Mutating a minibinder against an AMMECR1 domain-containing protein

The target was an AMMECR1 domain-containing protein from the Terrabacteria group: MRDQTGVFVCIKRDGRLRGCIGTIEPVHNCLAEEILHNAVSAGTCDPRFPRVSERELPELQYTVDVLTNPEKVETTAALDVRRYGLILETPNKRGLLLPDLDGVDTVEEQIAIVKSKAGITDKEPYTMYRFEVIRYQ

The starting binder was: QFDMNEFFRKFQESAAVELGGKTYHVASARFEDKNKASVSLLRFKKGKKYEASFVYDFKKETMKTKSVGISESDLKELAEFFTEVFTRFRELQ

Modelled complex:
Amino acid sequence: MRDQTGVFVCIKRDGRLRGCIGTIEPVHNCLAEEILHNAVSAGTCDPRFPRVSERELPELQYTVDVLTNPEKVETTAALDVRRYGLILETPNKRGLLLPDLDGVDTVEEQIAIVKSKAGITDKEPYTMYRFEVIRYQ
Amino acid sequence: QFDMNEFFRKFQESAAVELGGKTYHVASARFEDKNKASVSLLRFKKGKKYEASFVYDFKKETMKTKSVGISESDLKELAEFFTEVFTRFRELQ
């Protein structure tokens, strides 16, 4: 396996987020290796939460989100905040937002967040890419 | 094992903060220089934009905050949360 996409591993305990770490551009040899590293990172290296203890392990629920290859789109009509993640890109700037996020209800909001994340100003042109997330539980 | 640049990239790309019954999206997270890190948050509600930013100085162990449209009590809660985040971040070094 040589060509692969980004992956996020999220951990929940009692229905609440306990850790979530991912990579947009993979850094390991295969998808399985990327998932393993991101799972360990989600449990031990997410500073939003204390490290997962051994006593918690039987209570954890995991999800793995695999990103599809991004595809270029020409108009905002091709966007959907629930179905598609968004990448905006200039020659030297890039930002990304996952699909189906609470508090992101319109395409205009989605674009605004991604522009802020990328540091893209209102006056500069950018290219749009969309992607989907396939969730495994 | 722990990589600062990798962490900030992951945190910025996927992280959200749920606090006080509200969801904040991470708009940016980065290393400002060797001793400072920053996080910016966005929240949208009924077409209104709410913003907060936090800059932590690892050497002085202090936090500077700015916000738009967020109450003082919510901002205090967020500042306490991010102080813990940055403290844990330092421990992962």
């Amino acid at each position: 396996m040589r060509d692969q996409t980004g992956v996020f591993v999220c951990i929940k305990r009692d229905g609440r987020l306990r850790g979530c770490i991912g990579t947009i551009e993979p850094v390991h040899n295969c998808l399985a290796e990327e998932i393993l590293h991101n799972a360990v990172s989600a449990g031990t290296c997410d500073p939003r939460f204390p490290r997962v203890s051994e006593r918690e392990l039987p209570e954890l629920q995991y999800t793995v989100d695999v990103l599809t290859n991004p595809e270029k789109v020409e108009t905002t009509a091709a966007l959907d905040v629930r179905r598609y993640g968004l990448i905006l890109e200039t020659p030297n700037k890039r930002g990304l937002l996952l699909p189906d996020l609470d508090g992101v209800d319109t395409v205009e909001e989605q674009i605004a967040i991604v522009k802020s994340k990328a540091g893209i100003t209102d006056k500069e042109p950018y290219t749009m890419y969309r992607f989907e997330v396939i969730r495994y539980q | 094992q722990f990589d600062m640049n990798e962490f900030f990239r992951k945190f910025q790309e996927s992280a959200a903060v749920e606090l006080g019954g509200k969801t904040y999206h991470v708009a940016s997270a980065r290393f400002e220089d060797k001793n400072k890190a920053s996080v910016s948050l966005l929240r949208f509600k009924k077409g209104k934009k709410y913003e907060a930013s936090f800059v932590y100085d690892f050497k002085k162990e202090t936090m500077k905050t700015k916000s738009v449209g967020i109450s003082e009590s919510d901002l205090k809660e967020l500042a306490e949360f991010f102080t813990e985040v940055f403290t844990r971040f330092r421990e992962l070094q």

All structures and binding effects here were computed, and none has been checked by experiment.

1. The first variant was A16→W/H25→G, and the predicted verdict was strongly detrimental. No reliable complex emerged. On the binder's first two strands, A16 had made a backbone hydrogen bond to target R48, and H25 had rested against target L101 and V104. Added bulk or lost packing could have been responsible. The starting design remained the running best.

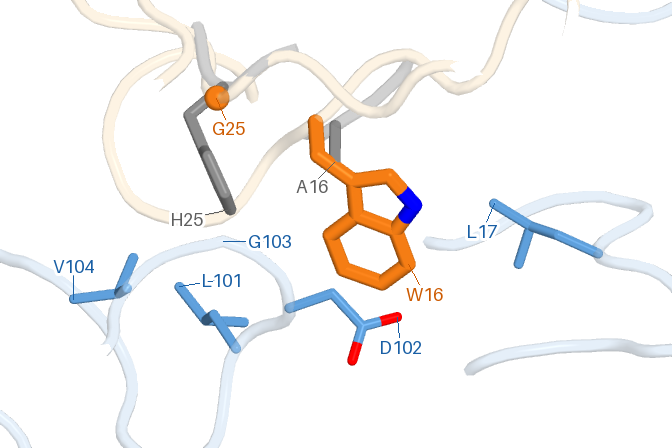
A16→W/H25→G laid onto the earlier pose near target L101, D102 and V104, with old side chains gray, new ones orange and target residues blue. Dashes in these pictures mark polar contacts in a single prediction; the description keeps to bonds found in a majority of the models.

2. Binding-wise, F7→I/K10→Y/Q12→E, all in the first helix, was predicted to be about unchanged. Y10 traded lysine's contacts with target T23 and N38 for target F8, C20, I21 and R48. I7 still touched target P47, and E12 kept only the backbone's bond to target K117. The running best stayed.

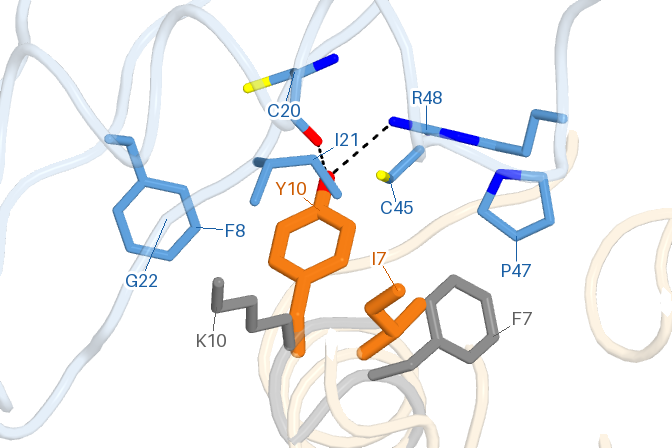
K10→Y and F7→I near target F8, C20, I21 and P47.

3. S14→W/L42→I made the modelled binder stickier and became the running best. W14 in the first helix still met target F8, and I42 on the third strand still met target I113. Both offered these hydrophobic partners a different shape, while binder E13 gained a salt bridge to target R94. No single change could take the credit.

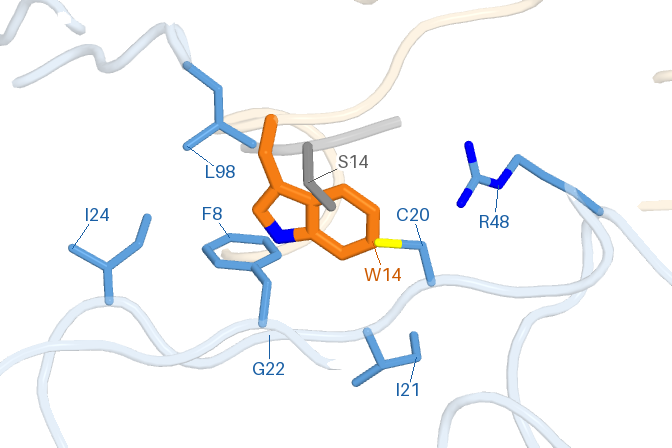
S14→W near target F8, C20 and I21.

4. Variant F44→W/V85→F/R88→E was predicted to be sharply affinity-lowering, gave no dependable pose and was dropped. F44 on the third strand had lain against target E109, A112 and I113, while V85 and R88 in the second helix had covered the target loop around P47. Crowding or the charge reversal may have been at fault.

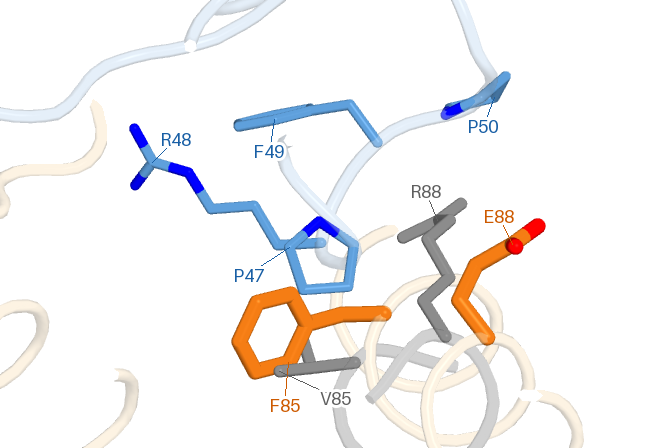
R88→E and V85→F beside target P47, R48, F49 and P50.

5. Introduced into the running best, E13→R/R88→L was a major setback for predicted binding and was discarded. Again the complex could not be placed with confidence. R13 put a positive charge where glutamate had paired with target R94, suggesting repulsion, and leucine could not reproduce R88's hydrogen bond to the target's P47 backbone.

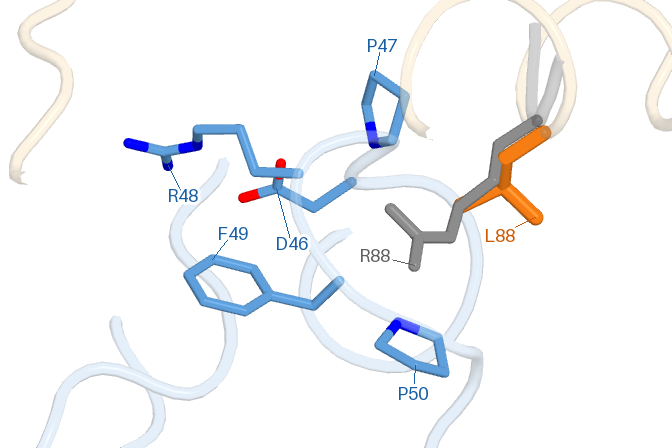
R88→L laid onto the earlier pose beside target P47, F49 and P50.

6. For F7→I/F44→A/L92→R, the computed verdict was beneficial, making it the running best. R92, at the end of the second helix, left target C45 and hydrogen-bonded to the backbone of target D46 and F49, despite the like charge of target R51 nearby. I7 took over C45, and the small A44 kept only target I113. Arginine suits exposed backbone carbonyls, which may have helped.

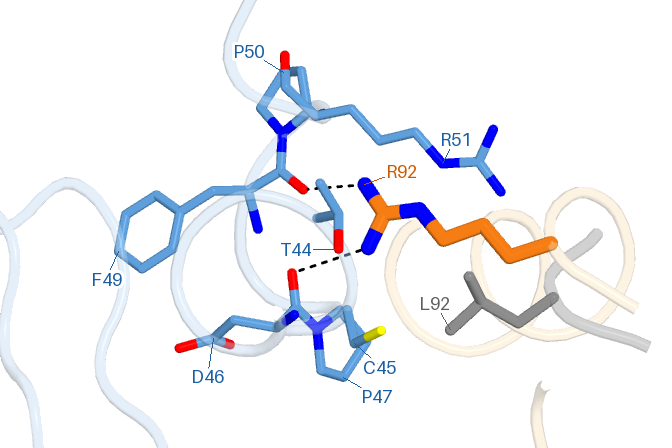
L92→R near target C45, D46, F49 and R51.

7. In predicted binding, Q12→I/V85→F was impaired, and it was set aside. I12 kept the backbone bond to target K117, and F85 reached target R48 as well as P47. But binder I7, F11 and A16 each lost a contact along that stretch of the target, suggesting that the bulkier ring displaced its neighbors.

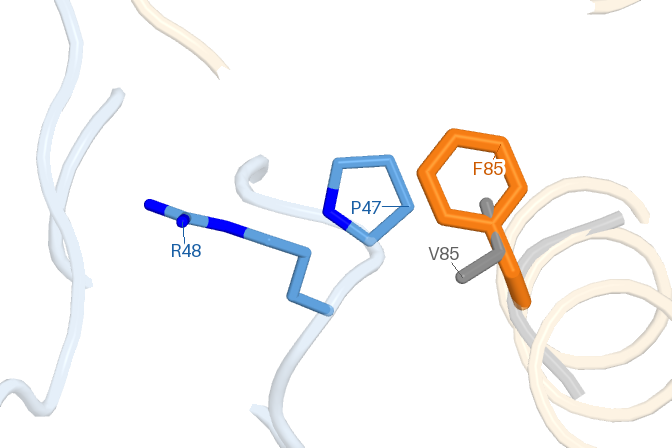
V85→F beside target P47 and R48.

8. F2→Y/A16→V/F89→Y left the modelled binder less sticky and was not kept. Y2, in the N-terminal loop, only grazed target C45, and Y89 in the second helix lost its hold on target P47. V16 retained the backbone bond to target R48. The loss of hydrophobic packing may have mattered.

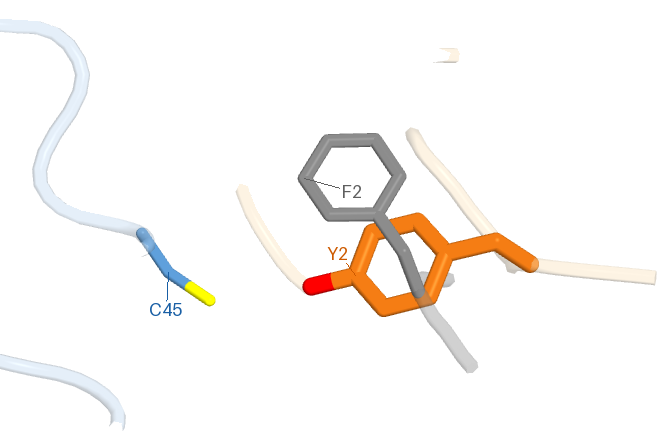
F2→Y near target C45.

9. The single mutation H25→F was predicted to be affinity-enhancing and gave the new running best. Phenylalanine kept histidine's contacts with target L101, V104 and I113 and added L97. All are aliphatic, so a fully nonpolar ring probably suited the patch better than a polar one. Here the credit belonged to one residue.

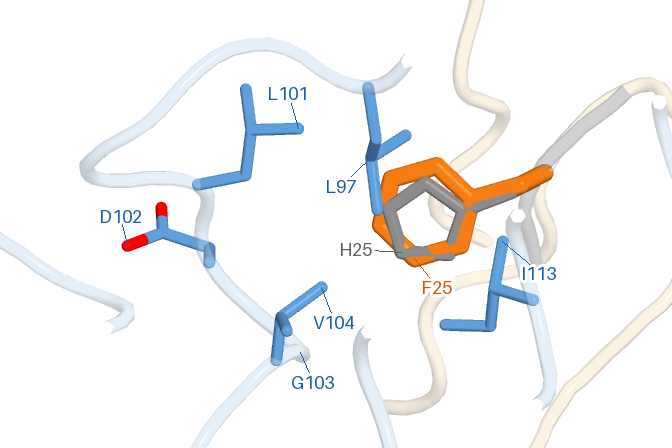
H25→F among target L97, L101, V104 and I113.

10. Introduced next, W14→T/V85→I was neutral for predicted binding, so the running best stood. T14 gave up tryptophan's packing against target C20, I21 and R48, but kept target F8 and hydrogen-bonded to the C20 backbone. I85 added target R48. The large ring appeared dispensable.

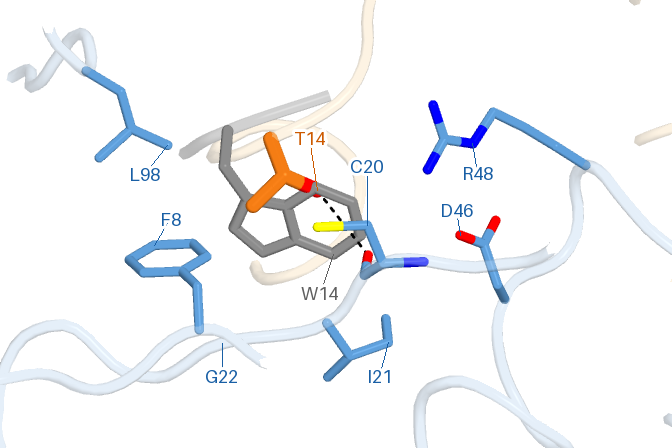
W14→T near target F8, C20, I21 and R48.

11. For Q12→A/W14→T/V85→M, the predicted verdict was beneficial, and all three were carried forward. A12 kept the bond to target K117, which needed only backbone, and binder E13 added another. T14 lay against target F8 and L98. M85 spanned target P47 and R48, perhaps fitting more easily than a rigid ring.

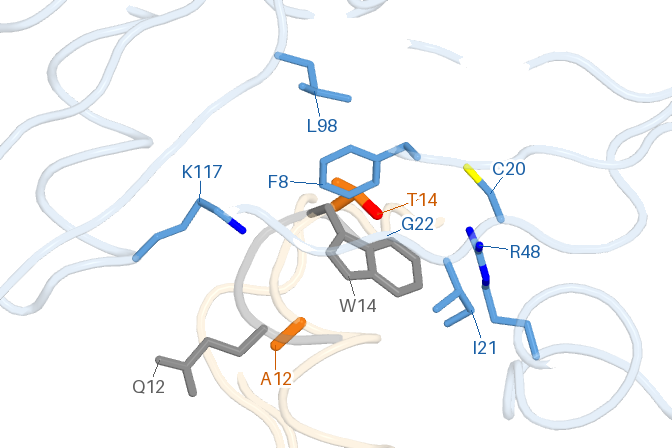
W14→T and Q12→A near target F8, L98 and K117.

12. Binding-wise, A12→Y/T14→M came out impaired in the model and was rejected. Y12 engaged target K117 more extensively, and M14 added target C20. Meanwhile binder F8 lost target P47, and binder A27 lost K117. The local gains seemed to come at the expense of the wider fit.

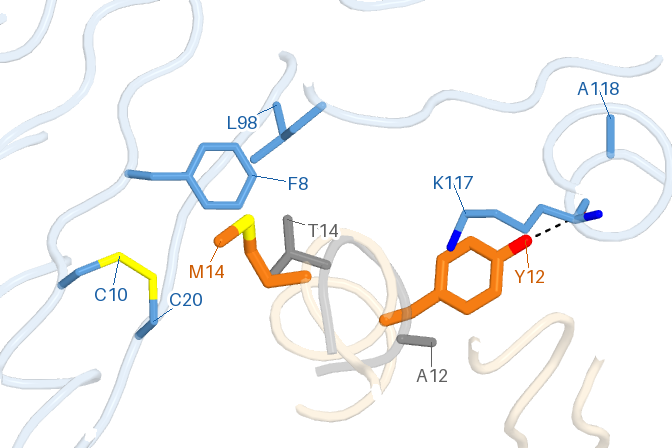
T14→M and A12→Y near target F8, C20, L98 and K117.

13. E13→D/F89→L made the binder no more or less sticky in the prediction, leaving the running best in place. The shorter D13 still met target I24 and K117, and L89 still covered target P47. A few contacts elsewhere slipped without evident cost.

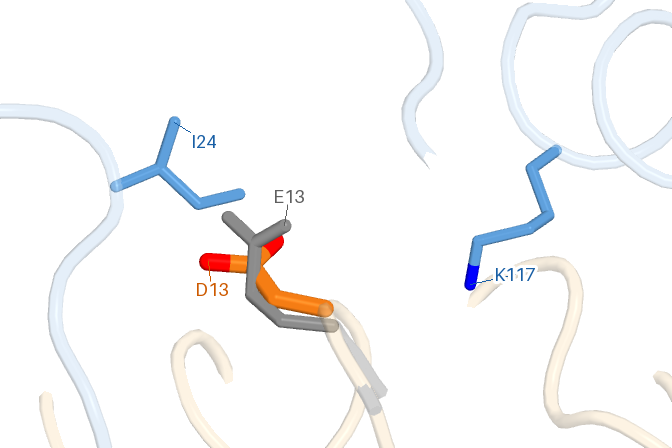
E13→D beside target I24 and K117.

14. Variant K10→R/R88→N was computed to be affinity-enhancing and became the running best. R10 kept target I21 but lost T23, and N88 gave up all of arginine's steady contacts with the target's P47–P50 loop. The contacts did not explain the gain, but R88 was evidently not essential in this design.

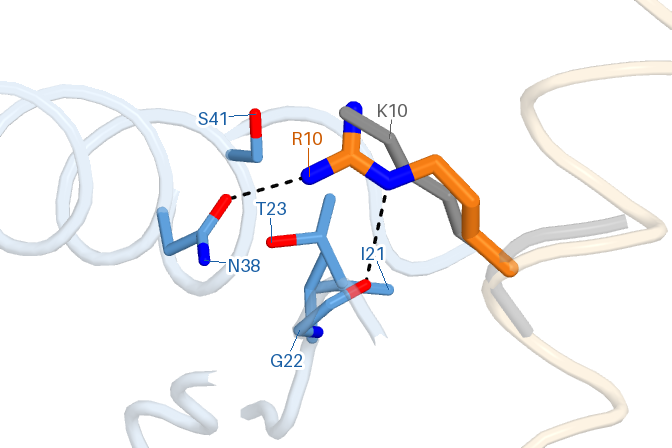
K10→R near target I21, T23 and N38.

15. Introduced into that binder, K46→G/E84→Y was a neutral change for predicted binding and was not adopted. Binder loop position 46 only brushed target E109 with either residue, and position 84 in the second helix made no lasting contact. Both probably lay too far out to matter.

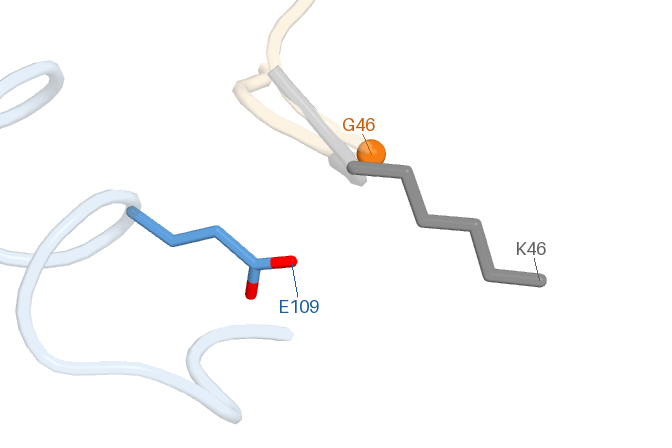
K46→G near target E109.

16. For F2→L/E13→L/F89→Y, the modelled verdict was beneficial, giving a new running best. L13 kept target I24 and the backbone bond to K117 and added target F8, plausibly because leucine suited those nonpolar neighbors better than an acid. L2 only skimmed target S41. Y89 held target P47, unlike in variant 8, so its contact depended on context.

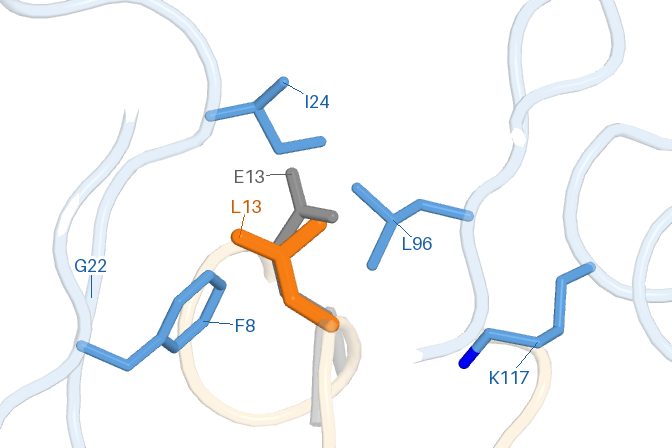
E13→L near target F8, I24 and K117.

17. In modelled binding, L2→Y/V26→P/D33→S was impaired, and the running best stayed. Y2 gained target C45 and a hydrogen bond to target S41, while S33 remained off the interface. P26 kept the backbone bond to target K117, but proline fits strands poorly and may have strained the sheet. Binder R92 also lost its contacts with target P47 and P50.

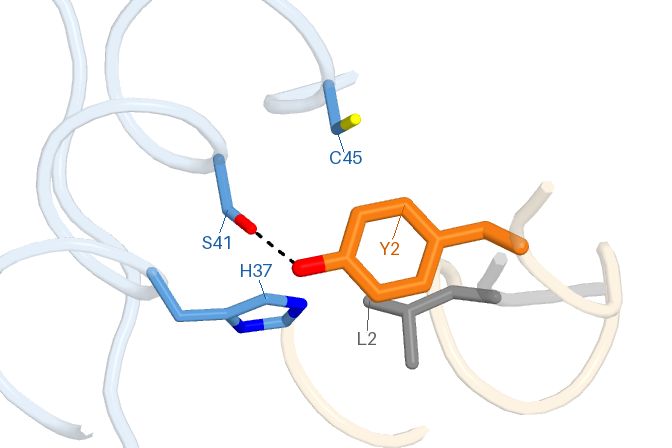
L2→Y near target H37, S41 and C45.

18. I42→L/M85→V/Y89→F rendered the binder less sticky in the prediction and was not retained. L42 still touched target I113 and S116, and F89 still touched P47. The shorter V85 lost target R48, and binder R92 again let go of P47 and P50, suggesting a looser hold on that loop.

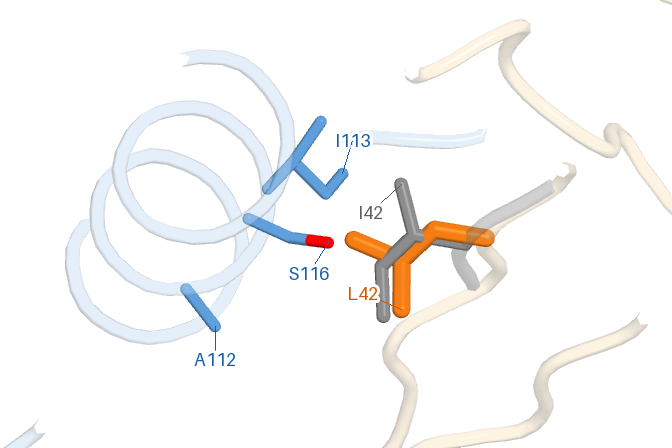
I42→L beside target A112, I113 and S116.

The best design overall was variant 16, with a confidently modelled interface and far better predicted binding than the start: QLDMNEIFRRFALTAAVELGGKTYFVASARFEDKNKASVSLIRAKKGKKYEASFVYDFKKETMKTKSVGISESDLKELAEFFTEMFTNYRERQ

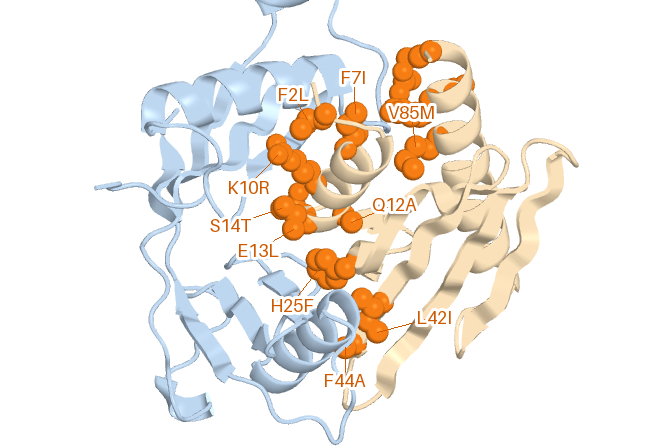
The final complex, with the target pale blue, the binder pale orange and side chains that differ from the start as orange spheres.

Against this target, the predictions favored nonpolar cover in three places. The clearest case was an aromatic ring at binder position 25, facing target L97, L101, V104 and I113, with I42 and a small A44 alongside. Binder L13 and T14 covered target F8, I24 and L98. Binder I7, F8, F11, a flexible M85 and Y89 lined the target's C45–R48 stretch, though most of these preferences came from combined mutations.

The favored polar anchors were backbone bonds from binder positions 12, 13 and 26 to target K117, binder R92 reaching the backbone of the P47 loop, and binder K45 pairing with target D105 and E109.

The predictions argued against variants carrying bulky hydrophobic residues at binder position 12, tyrosine at 2, phenylalanine at 85, tryptophan at 16 or 44, arginine at 13, glycine at 25, proline at 26, or glutamate or leucine at 88, although none was tested alone. Extra contacts at one position were no guarantee of better predicted binding, particularly when neighbors lost theirs.